User: What chemical problem does this site pose? The target is a Dot/Icm secretion system substrate from Legionella, possibly just one domain, and the binder is a nanobody.

Target sequence: MATSSNEFAALVNQLHKSPNDPAIKAAVVQHLPKVLALAQDNPMALYHLAHIYPPNSSQYKQTMRQSANLGCTNAMLVMCQILAKTDDVNDLRKAVHYLGMIQRSNDSYIIGQAKKLVTEYPLLARTMREHAQPRLYHNNNIHQFFTRQPEKEVNSKYIDAAACKI

Starting nanobody: EVQLQESGGGLVQAGGSLRLSCAASGSISDALYAGWYRQAPGKQREVVAVISSIGLIYYVDSVKGRFTISRDNAKNTVYLQMNSLKPEDTAVYYCNVNFVSRGFTTEWGKGTLVTVSS

Modelled complex:
Amino acid sequence: MATSSNEFAALVNQLHKSPNDPAIKAAVVQHLPKVLALAQDNPMALYHLAHIYPPNSSQYKQTMRQSANLGCTNAMLVMCQILAKTDDVNDLRKAVHYLGMIQRSNDSYIIGQAKKLVTEYPLLARTMREHAQPRLYHNNNIHQFFTRQPEKEVNSKYIDAAACKI
Amino acid sequence: EVQLQESGGGLVQAGGSLRLSCAASGSISDALYAGWYRQAPGKQREVVAVISSIGLIYYVDSVKGRFTISRDNAKNTVYLQMNSLKPEDTAVYYCNVNFVSRGFTTEWGKGTLVTVSS
Repeated sequence: MATSSNEFAALVNQLHKSPNDPAIKAAVVQHLPKVLALAQDNPMALYHLAHIYPPNSSQYKQTMRQSANLGCTNAMLVMCQILAKTDDVNDLRKAVHYLGMIQRSNDSYIIGQAKKLVTEYPLLARTMREHAQPRLYHNNNIHQFFTRQPEKEVNSKYIDAAACKI
Repeated sequence: EVQLQESGGGLVQAGGSLRLSCAASGSISDALYAGWYRQAPGKQREVVAVISSIGLIYYVDSVKGRFTISRDNAKNTVYLQMNSLKPEDTAVYYCNVNFVSRGFTTEWGKGTLVTVSS
């Protein structure tokens, strides 16, 4: 299952390095039906399937976008990386959208990688601050009064920090 | 929406040949994969052959050397040439196509019955 699609991705990477090696081709081919079946319902399998295409191809980008939109956090990060390389405002806004999806996930590893990405791309960081969350609430603590537990630091988490916590 | 229509099924004696066609109502040039699957009565649908957009081809072991999948993007058609047919190949054969440009979607045909008599 997950091991099978990880194994497929590793084989595809080997195929890119040695595209005429018949043993590597055969190994990739042998995994195709299982990965295709998994990709129907598993965005991670679709993420691994995308690697059949060259990294700069439109097919790679389209397949990664589908995987990200279906919930694969690894693919969300790839889309951020692709979109952050441009200075196009619409692409940067799309990247910020994926940062929000990553932030809302429970994938601490990808969140950490997204934070590194934001530090590498100043235009992405600026776009994130300007457009990511005008409506994050400090909340008057509408229900914070109901909890007997320590209250979270609201200010830093909900404006820039929400985007930065990615 | 692309619709798929299979043809070419029928009754054939063991050792015979059939060519299945899967005509798409629109372009399949951006399809990630196309494939042929089969389902015998009381069994799960199984993969028979898969062809990728970059030319990687899978065959299930039981049909290797006997079946050939191909696709003709100009005609929006996927083919399965079936030679040396065996009674065990009796099934409803379905084609499918996986499209990337419309989300990850799989379109299936209605199926065509292949019956191989001994």

Model: The site is mostly helical and mixes hydrophobic side chains with glutamines and a lysine. A binder has to cover the greasy parts without burying polar groups that lack partners. All structures and outcomes here come from prediction, and none is measured. Residues are numbered sequentially along each chain, not by an antibody scheme.

User: What does S52T do in the nanobody's CDR2?

Model: Ser52 has no steady contact with the target. With threonine, predicted binding is improved, and this variant becomes the working design. Thr52 only grazes the target's Val29 and Leu32, but the pose shifts: binder Val50 reaches target Val29 and binder Leu56 reaches target Val28, while a hydrogen bond to target Tyr53 is lost. The benefit may come from this reseating more than from the added methyl group.

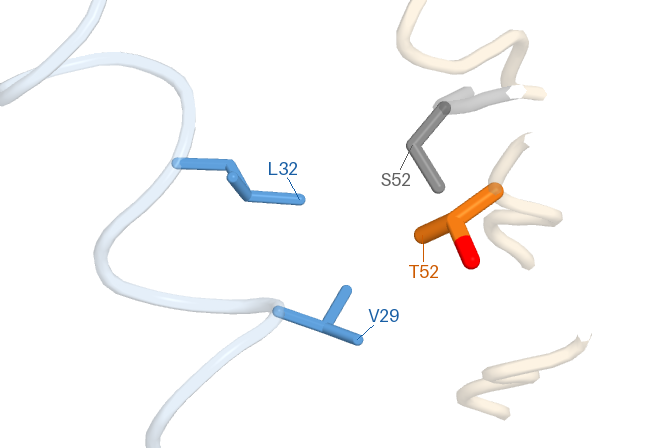
S52T near target Val29 and Leu32, with the old side chain gray, the new one orange and target residues blue. Each close-up shows one of several predicted models, with close polar atoms joined by dashes; a bond that most other predictions lack is treated as absent in the text.

User: And S53H, next door?

Model: Ser53 of the binder just brushes the target's Tyr53. Predicted binding is essentially unchanged, so serine stays. Histidine meets target Gln59 and hydrogen-bonds to it, but the pose moves and binder Leu32 loses target Leu49. The gains and losses seem to cancel.

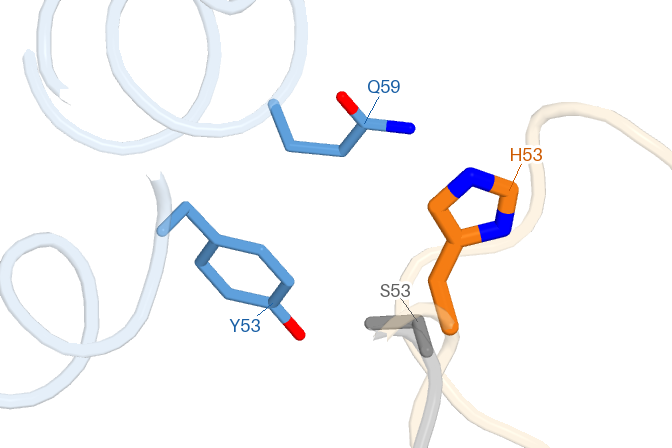
S53H with target Tyr53 and Gln59.

User: What about S101G in CDR3?

Model: Ser101 lies in light contact with target Gln62 and Gln66. The predicted effect is negative. Glycine keeps those faint contacts, yet others disappear, including a backbone hydrogen bond from binder Phe104 to target Gln40. A more flexible loop may hold its neighbors in place less well.

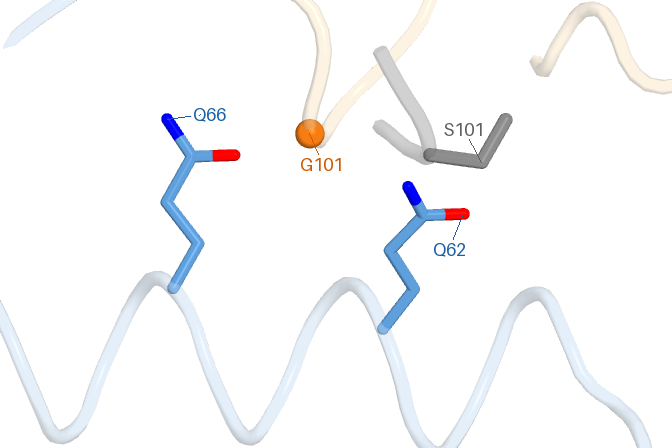
S101G in an overlay, with target Gln62 and Gln66.

User: How does L56R fare?

Model: Leu56, in CDR2, rests against the target's Leu15, Lys25, Val28 and Val29. Predicted binding is sharply reduced, and the variant cannot be placed reliably on the target. Arginine would put a positive charge on a hydrophobic patch beside a lysine, a likely mismatch.

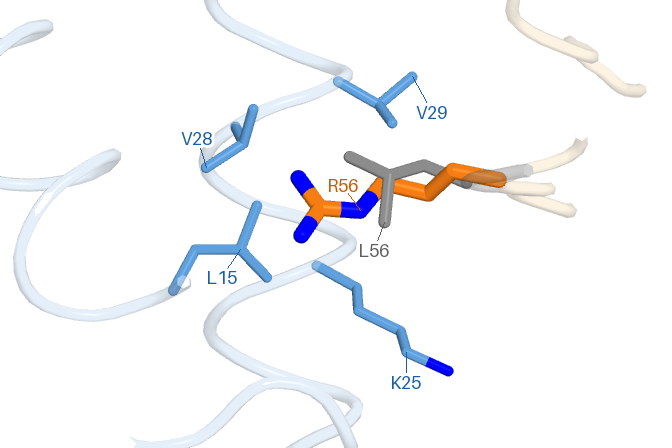
L56R in an overlay, with target Leu15, Lys25, Val28 and Val29.

User: What happens with I54M, also in CDR2?

Model: Ile54 lies against target Ile52 and Tyr53. The mutation leaves predicted binding about unchanged and is not kept. Methionine holds on to Tyr53 but loses Ile52, and the shifted pose trades several other contacts. This position appears to tolerate a second hydrophobic shape.

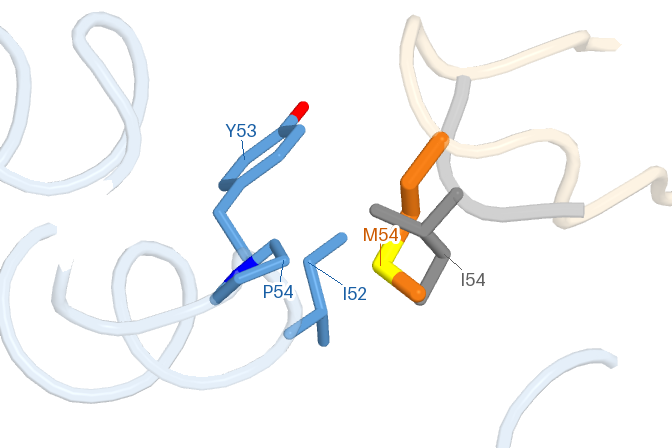
I54M with target Ile52, Tyr53 and Pro54.

User: And L56P?

Model: This replaces the leucine on the patch around target Val28 and Val29. The predicted effect is strongly negative, with no dependable binding geometry. Proline is nonpolar, but it probably reaches too little of the patch and may distort the CDR2 backbone.

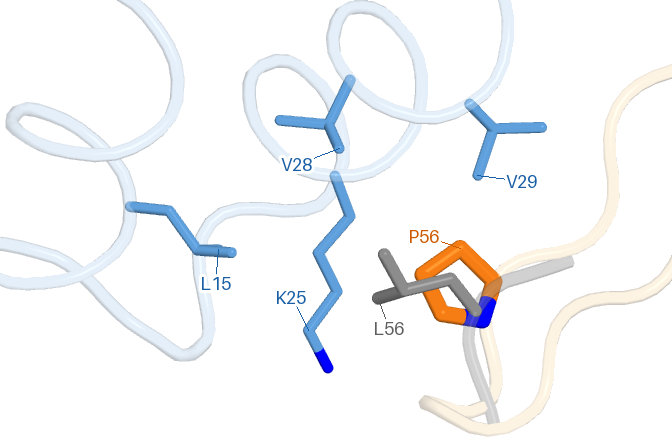
L56P with target Leu15, Lys25, Val28 and Val29.

User: What does Y33I do in CDR1?

Model: Tyr33 sits against the target's Leu32 and Pro33. Predicted binding is reduced. Isoleucine touches target Leu36 and Leu49 instead, and binder Phe104 loses its backbone hydrogen bond to target Gln40. The new hydrophobic contacts apparently do not make up for the broad aromatic ring.

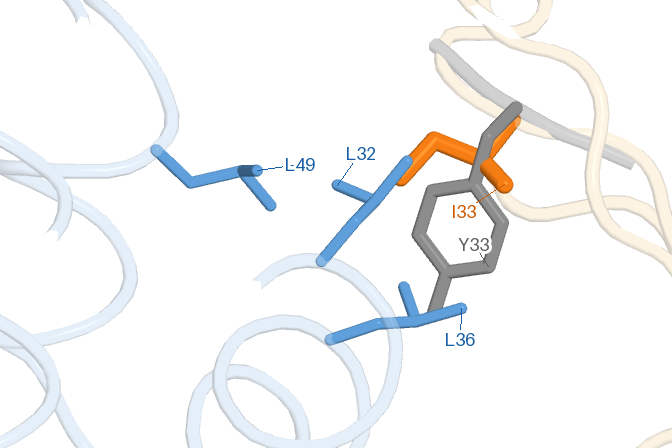
Y33I in an overlay, with target Leu32, Leu36 and Leu49.

User: How about L56E?

Model: Leu56 contacts target Lys25 as well as Leu15 and the two valines. With glutamate, predicted binding is greatly reduced, and the model settles on no convincing complex. A salt bridge to the lysine is conceivable, but putting a carboxylate against the nonpolar residues probably costs more.

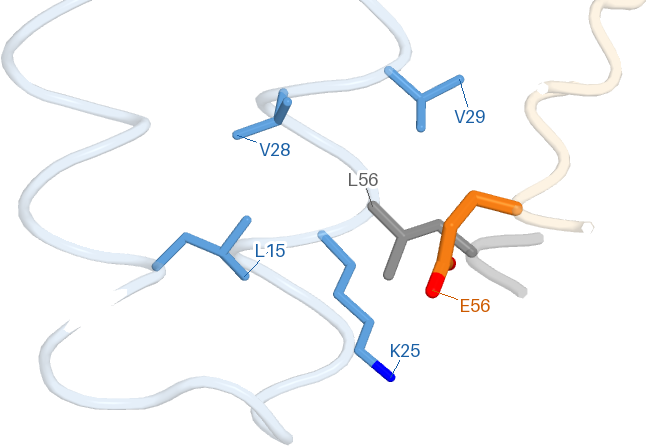
L56E with target Leu15, Lys25, Val28 and Val29.

User: And L56Y?

Model: The leucine being replaced covers that same patch, from target Leu15 to Val29. The predicted effect is large and negative, again without a trustworthy pose. Tyrosine may be too long and rigid to fit. Taken together, the mutations here suggest that both leucine's shape and its hydrophobicity matter.

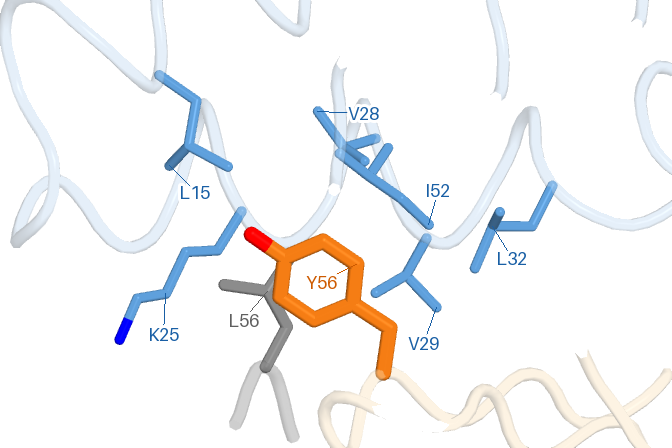
L56Y with target Leu15, Lys25, Val28, Val29, Leu32 and Ile52.

User: What comes of Y58V?

Model: Tyr58, in CDR2, lies along target Ala26, Val29 and Gln30 and hydrogen-bonds to Gln30. Predicted binding is heavily reduced, and the binder's placement becomes uncertain. Valine is presumably too short to span this stretch of helix, and its side chain cannot form the hydrogen bond.

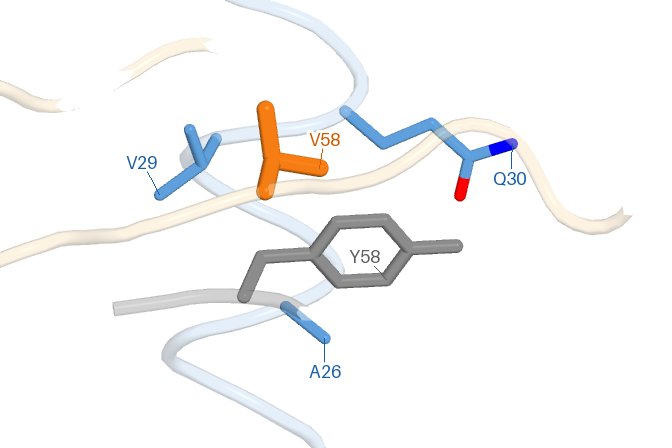
Y58V with target Ala26, Val29 and Gln30.

User: What about S101P?

Model: Ser101 only skims target Gln62 and Gln66. Proline has a strongly negative predicted effect, leaving no reliable pose. Such light contacts cannot explain that. Since glycine loosens a backbone and proline restricts it, both results may reflect a need to preserve the shape of CDR3.

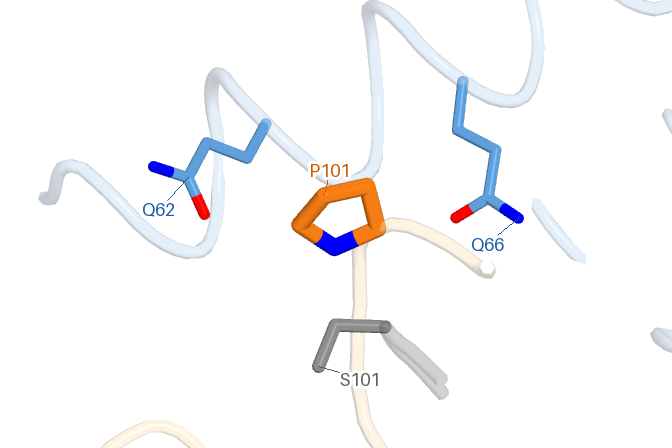
S101P with target Gln62 and Gln66.

User: And Y58M?

Model: Tyr58 supplies both a ring against the target helix and the hydrogen bond to target Gln30. Predicted binding is much reduced. Methionine retains only target Val29, losing Ala26 and Gln30. A longer side chain than valine is not enough, so the ring, the hydroxyl or both probably matter.

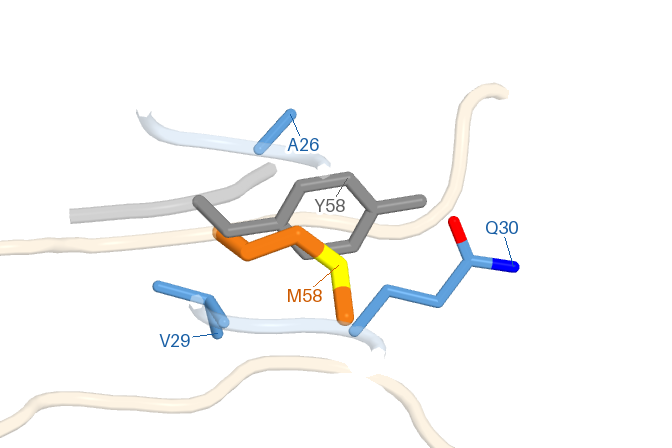
Y58M with target Ala26, Val29 and Gln30.

User: What does L32P do in the binder's CDR1?

Model: The binder's Leu32 nestles against target Leu36, Leu49 and Tyr53. The predicted effect is severely negative, and no credible complex emerges. Proline likely withdraws hydrophobic bulk from this cluster and may also bend the loop.

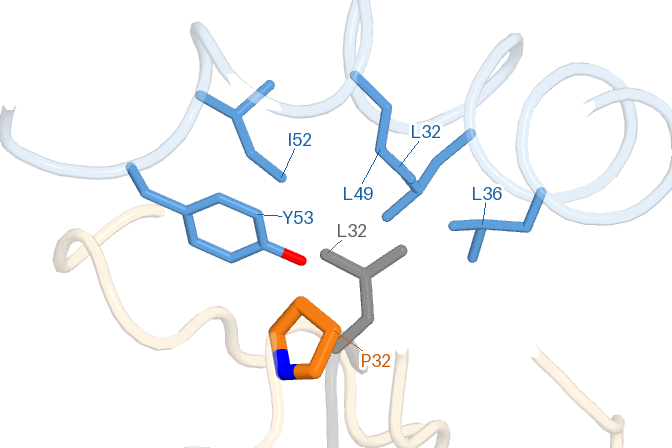
Binder mutation L32P with the target's Leu32, Leu36, Leu49, Ile52 and Tyr53.

User: How does V50W fare?

Model: Val50, at the base of CDR2, touches target Val29. Predicted binding is drastically reduced, with no well-defined pose. Tryptophan's double ring probably needs more room than exists between the nanobody and this helix.

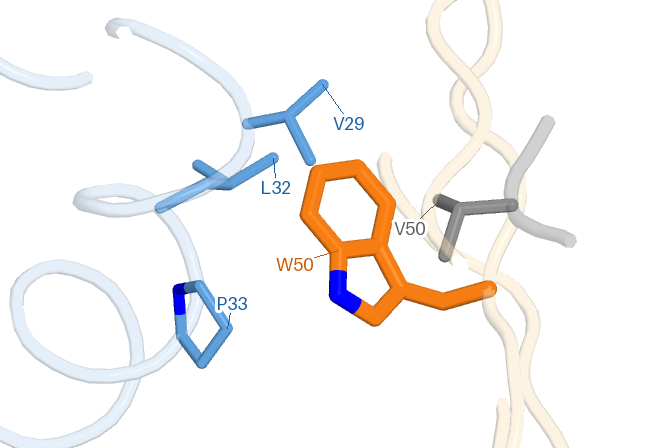
V50W with target Val29, Leu32 and Pro33.

User: And L32F?

Model: This replaces the binder leucine that meets target Leu36, Leu49 and Tyr53. Predicted binding is greatly improved, and the variant becomes the working design, carrying S52T with it. Phe32 keeps those partners, adds target Ala50, Ile52, Gln59 and Thr63, and makes a backbone hydrogen bond to Tyr53. The pose shifts too, bringing binder Tyr33 and Val50 onto target Leu36. The ring appears to fill a pocket that leucine only partly occupies.

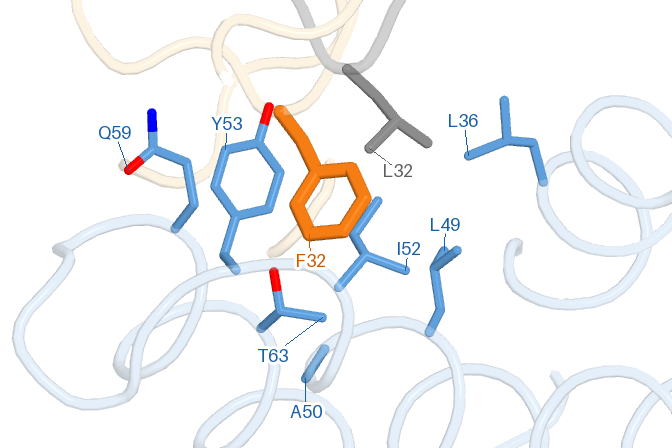
L32F with target Leu36, Leu49, Ala50, Ile52, Tyr53, Gln59 and Thr63.

User: What happens with F32V?

Model: Phe32 spans the target pocket from Leu36 and Leu49 across to Gln59 and Thr63. Against the new working design, the predicted effect is strongly negative. Valine keeps only target Tyr53, including the backbone hydrogen bond, while binder Ser53 loses its own bond to that residue. So small a side chain likely leaves the pocket mostly empty.

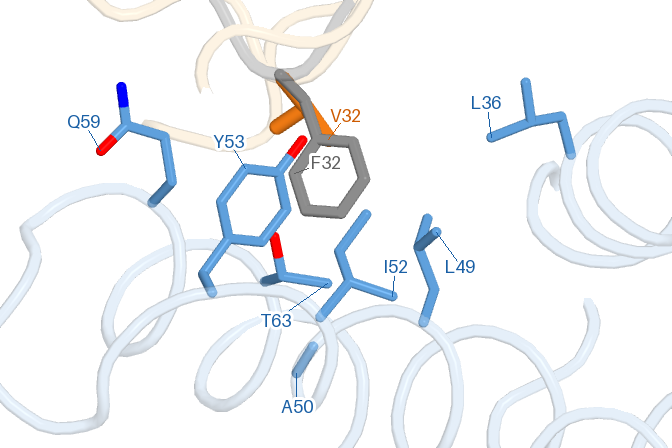
F32V with target Leu36, Leu49, Ala50, Ile52, Tyr53, Gln59 and Thr63.

User: What about R102G in CDR3?

Model: Arg102 makes no lasting contact with the target. Predicted binding is greatly reduced. Glycine makes none either, so the contacts do not explain the result. Added loop flexibility or the lost charge could be responsible.

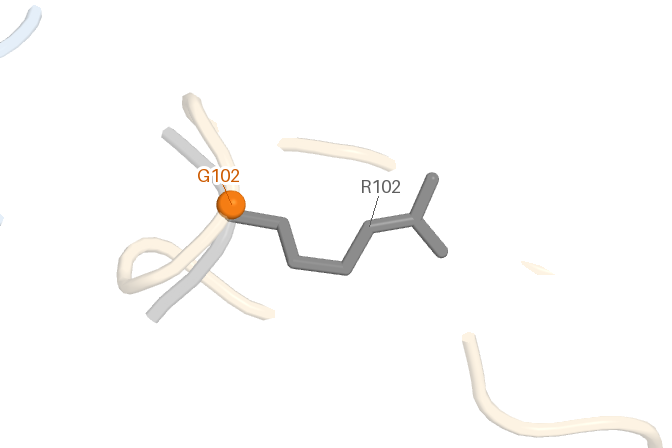
R102G, with no target residue close enough to be drawn.

User: And F32M?

Model: Phe32 touches both the aliphatic lining of the target pocket and its Tyr53. With methionine, predicted binding is reduced, though less than with valine. Met32 retains target Leu49, Tyr53, Thr63 and the backbone hydrogen bond, but loses Leu36, Ala50, Ile52 and Gln59. A flexible chain seems to fill the space less completely than a flat ring.

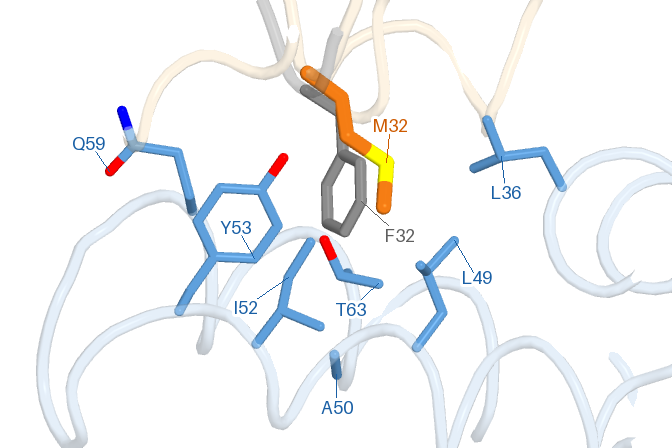
F32M with target Leu36, Leu49, Ala50, Ile52, Tyr53, Gln59 and Thr63.

User: Which design comes out best, and what does this target want from a binder?

Model: The best carries S52T and L32F. Its predicted binding is greatly improved over the start, and its interface is modelled with confidence.

Final nanobody: EVQLQESGGGLVQAGGSLRLSCAASGSISDAFYAGWYRQAPGKQREVVAVITSIGLIYYVDSVKGRFTISRDNAKNTVYLQMNSLKPEDTAVYYCNVNFVSRGFTTEWGKGTLVTVSS

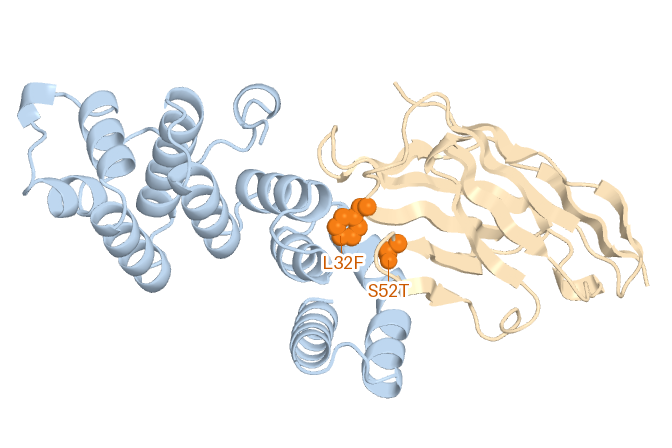
The whole final complex, with the target pale blue, the binder pale orange and the side chains changed by S52T and L32F as orange spheres.

The predictions favor a large, flat hydrophobic side chain at binder position 32, where phenylalanine fills the pocket around target Leu36, Leu49 and Tyr53. They favor leucine at 56, by target Lys25 and Val29, and tyrosine at 58, along target Val29 and Gln30. Tyrosine is also preferred to isoleucine at 33, compact valine to tryptophan at 50, and threonine to serine at 52. Positions 53 and 54 appear more tolerant.

In the final model, binder Val47 meets target Pro33, Val100 meets target Gln59 and Gln62, Phe104 lies against target Ala39, Leu46, Leu49 and Thr63, and Thr106 hydrogen-bonds to target Gln40. No variant tests these four positions.

The predictions argue against charge or a bulky ring at binder position 56, smaller side chains at 32 and 58, and proline at 32, 56 or 101. They also disfavor glycine at 101 and 102, where CDR3 seems to need its original residues even though they touch the target little or not at all.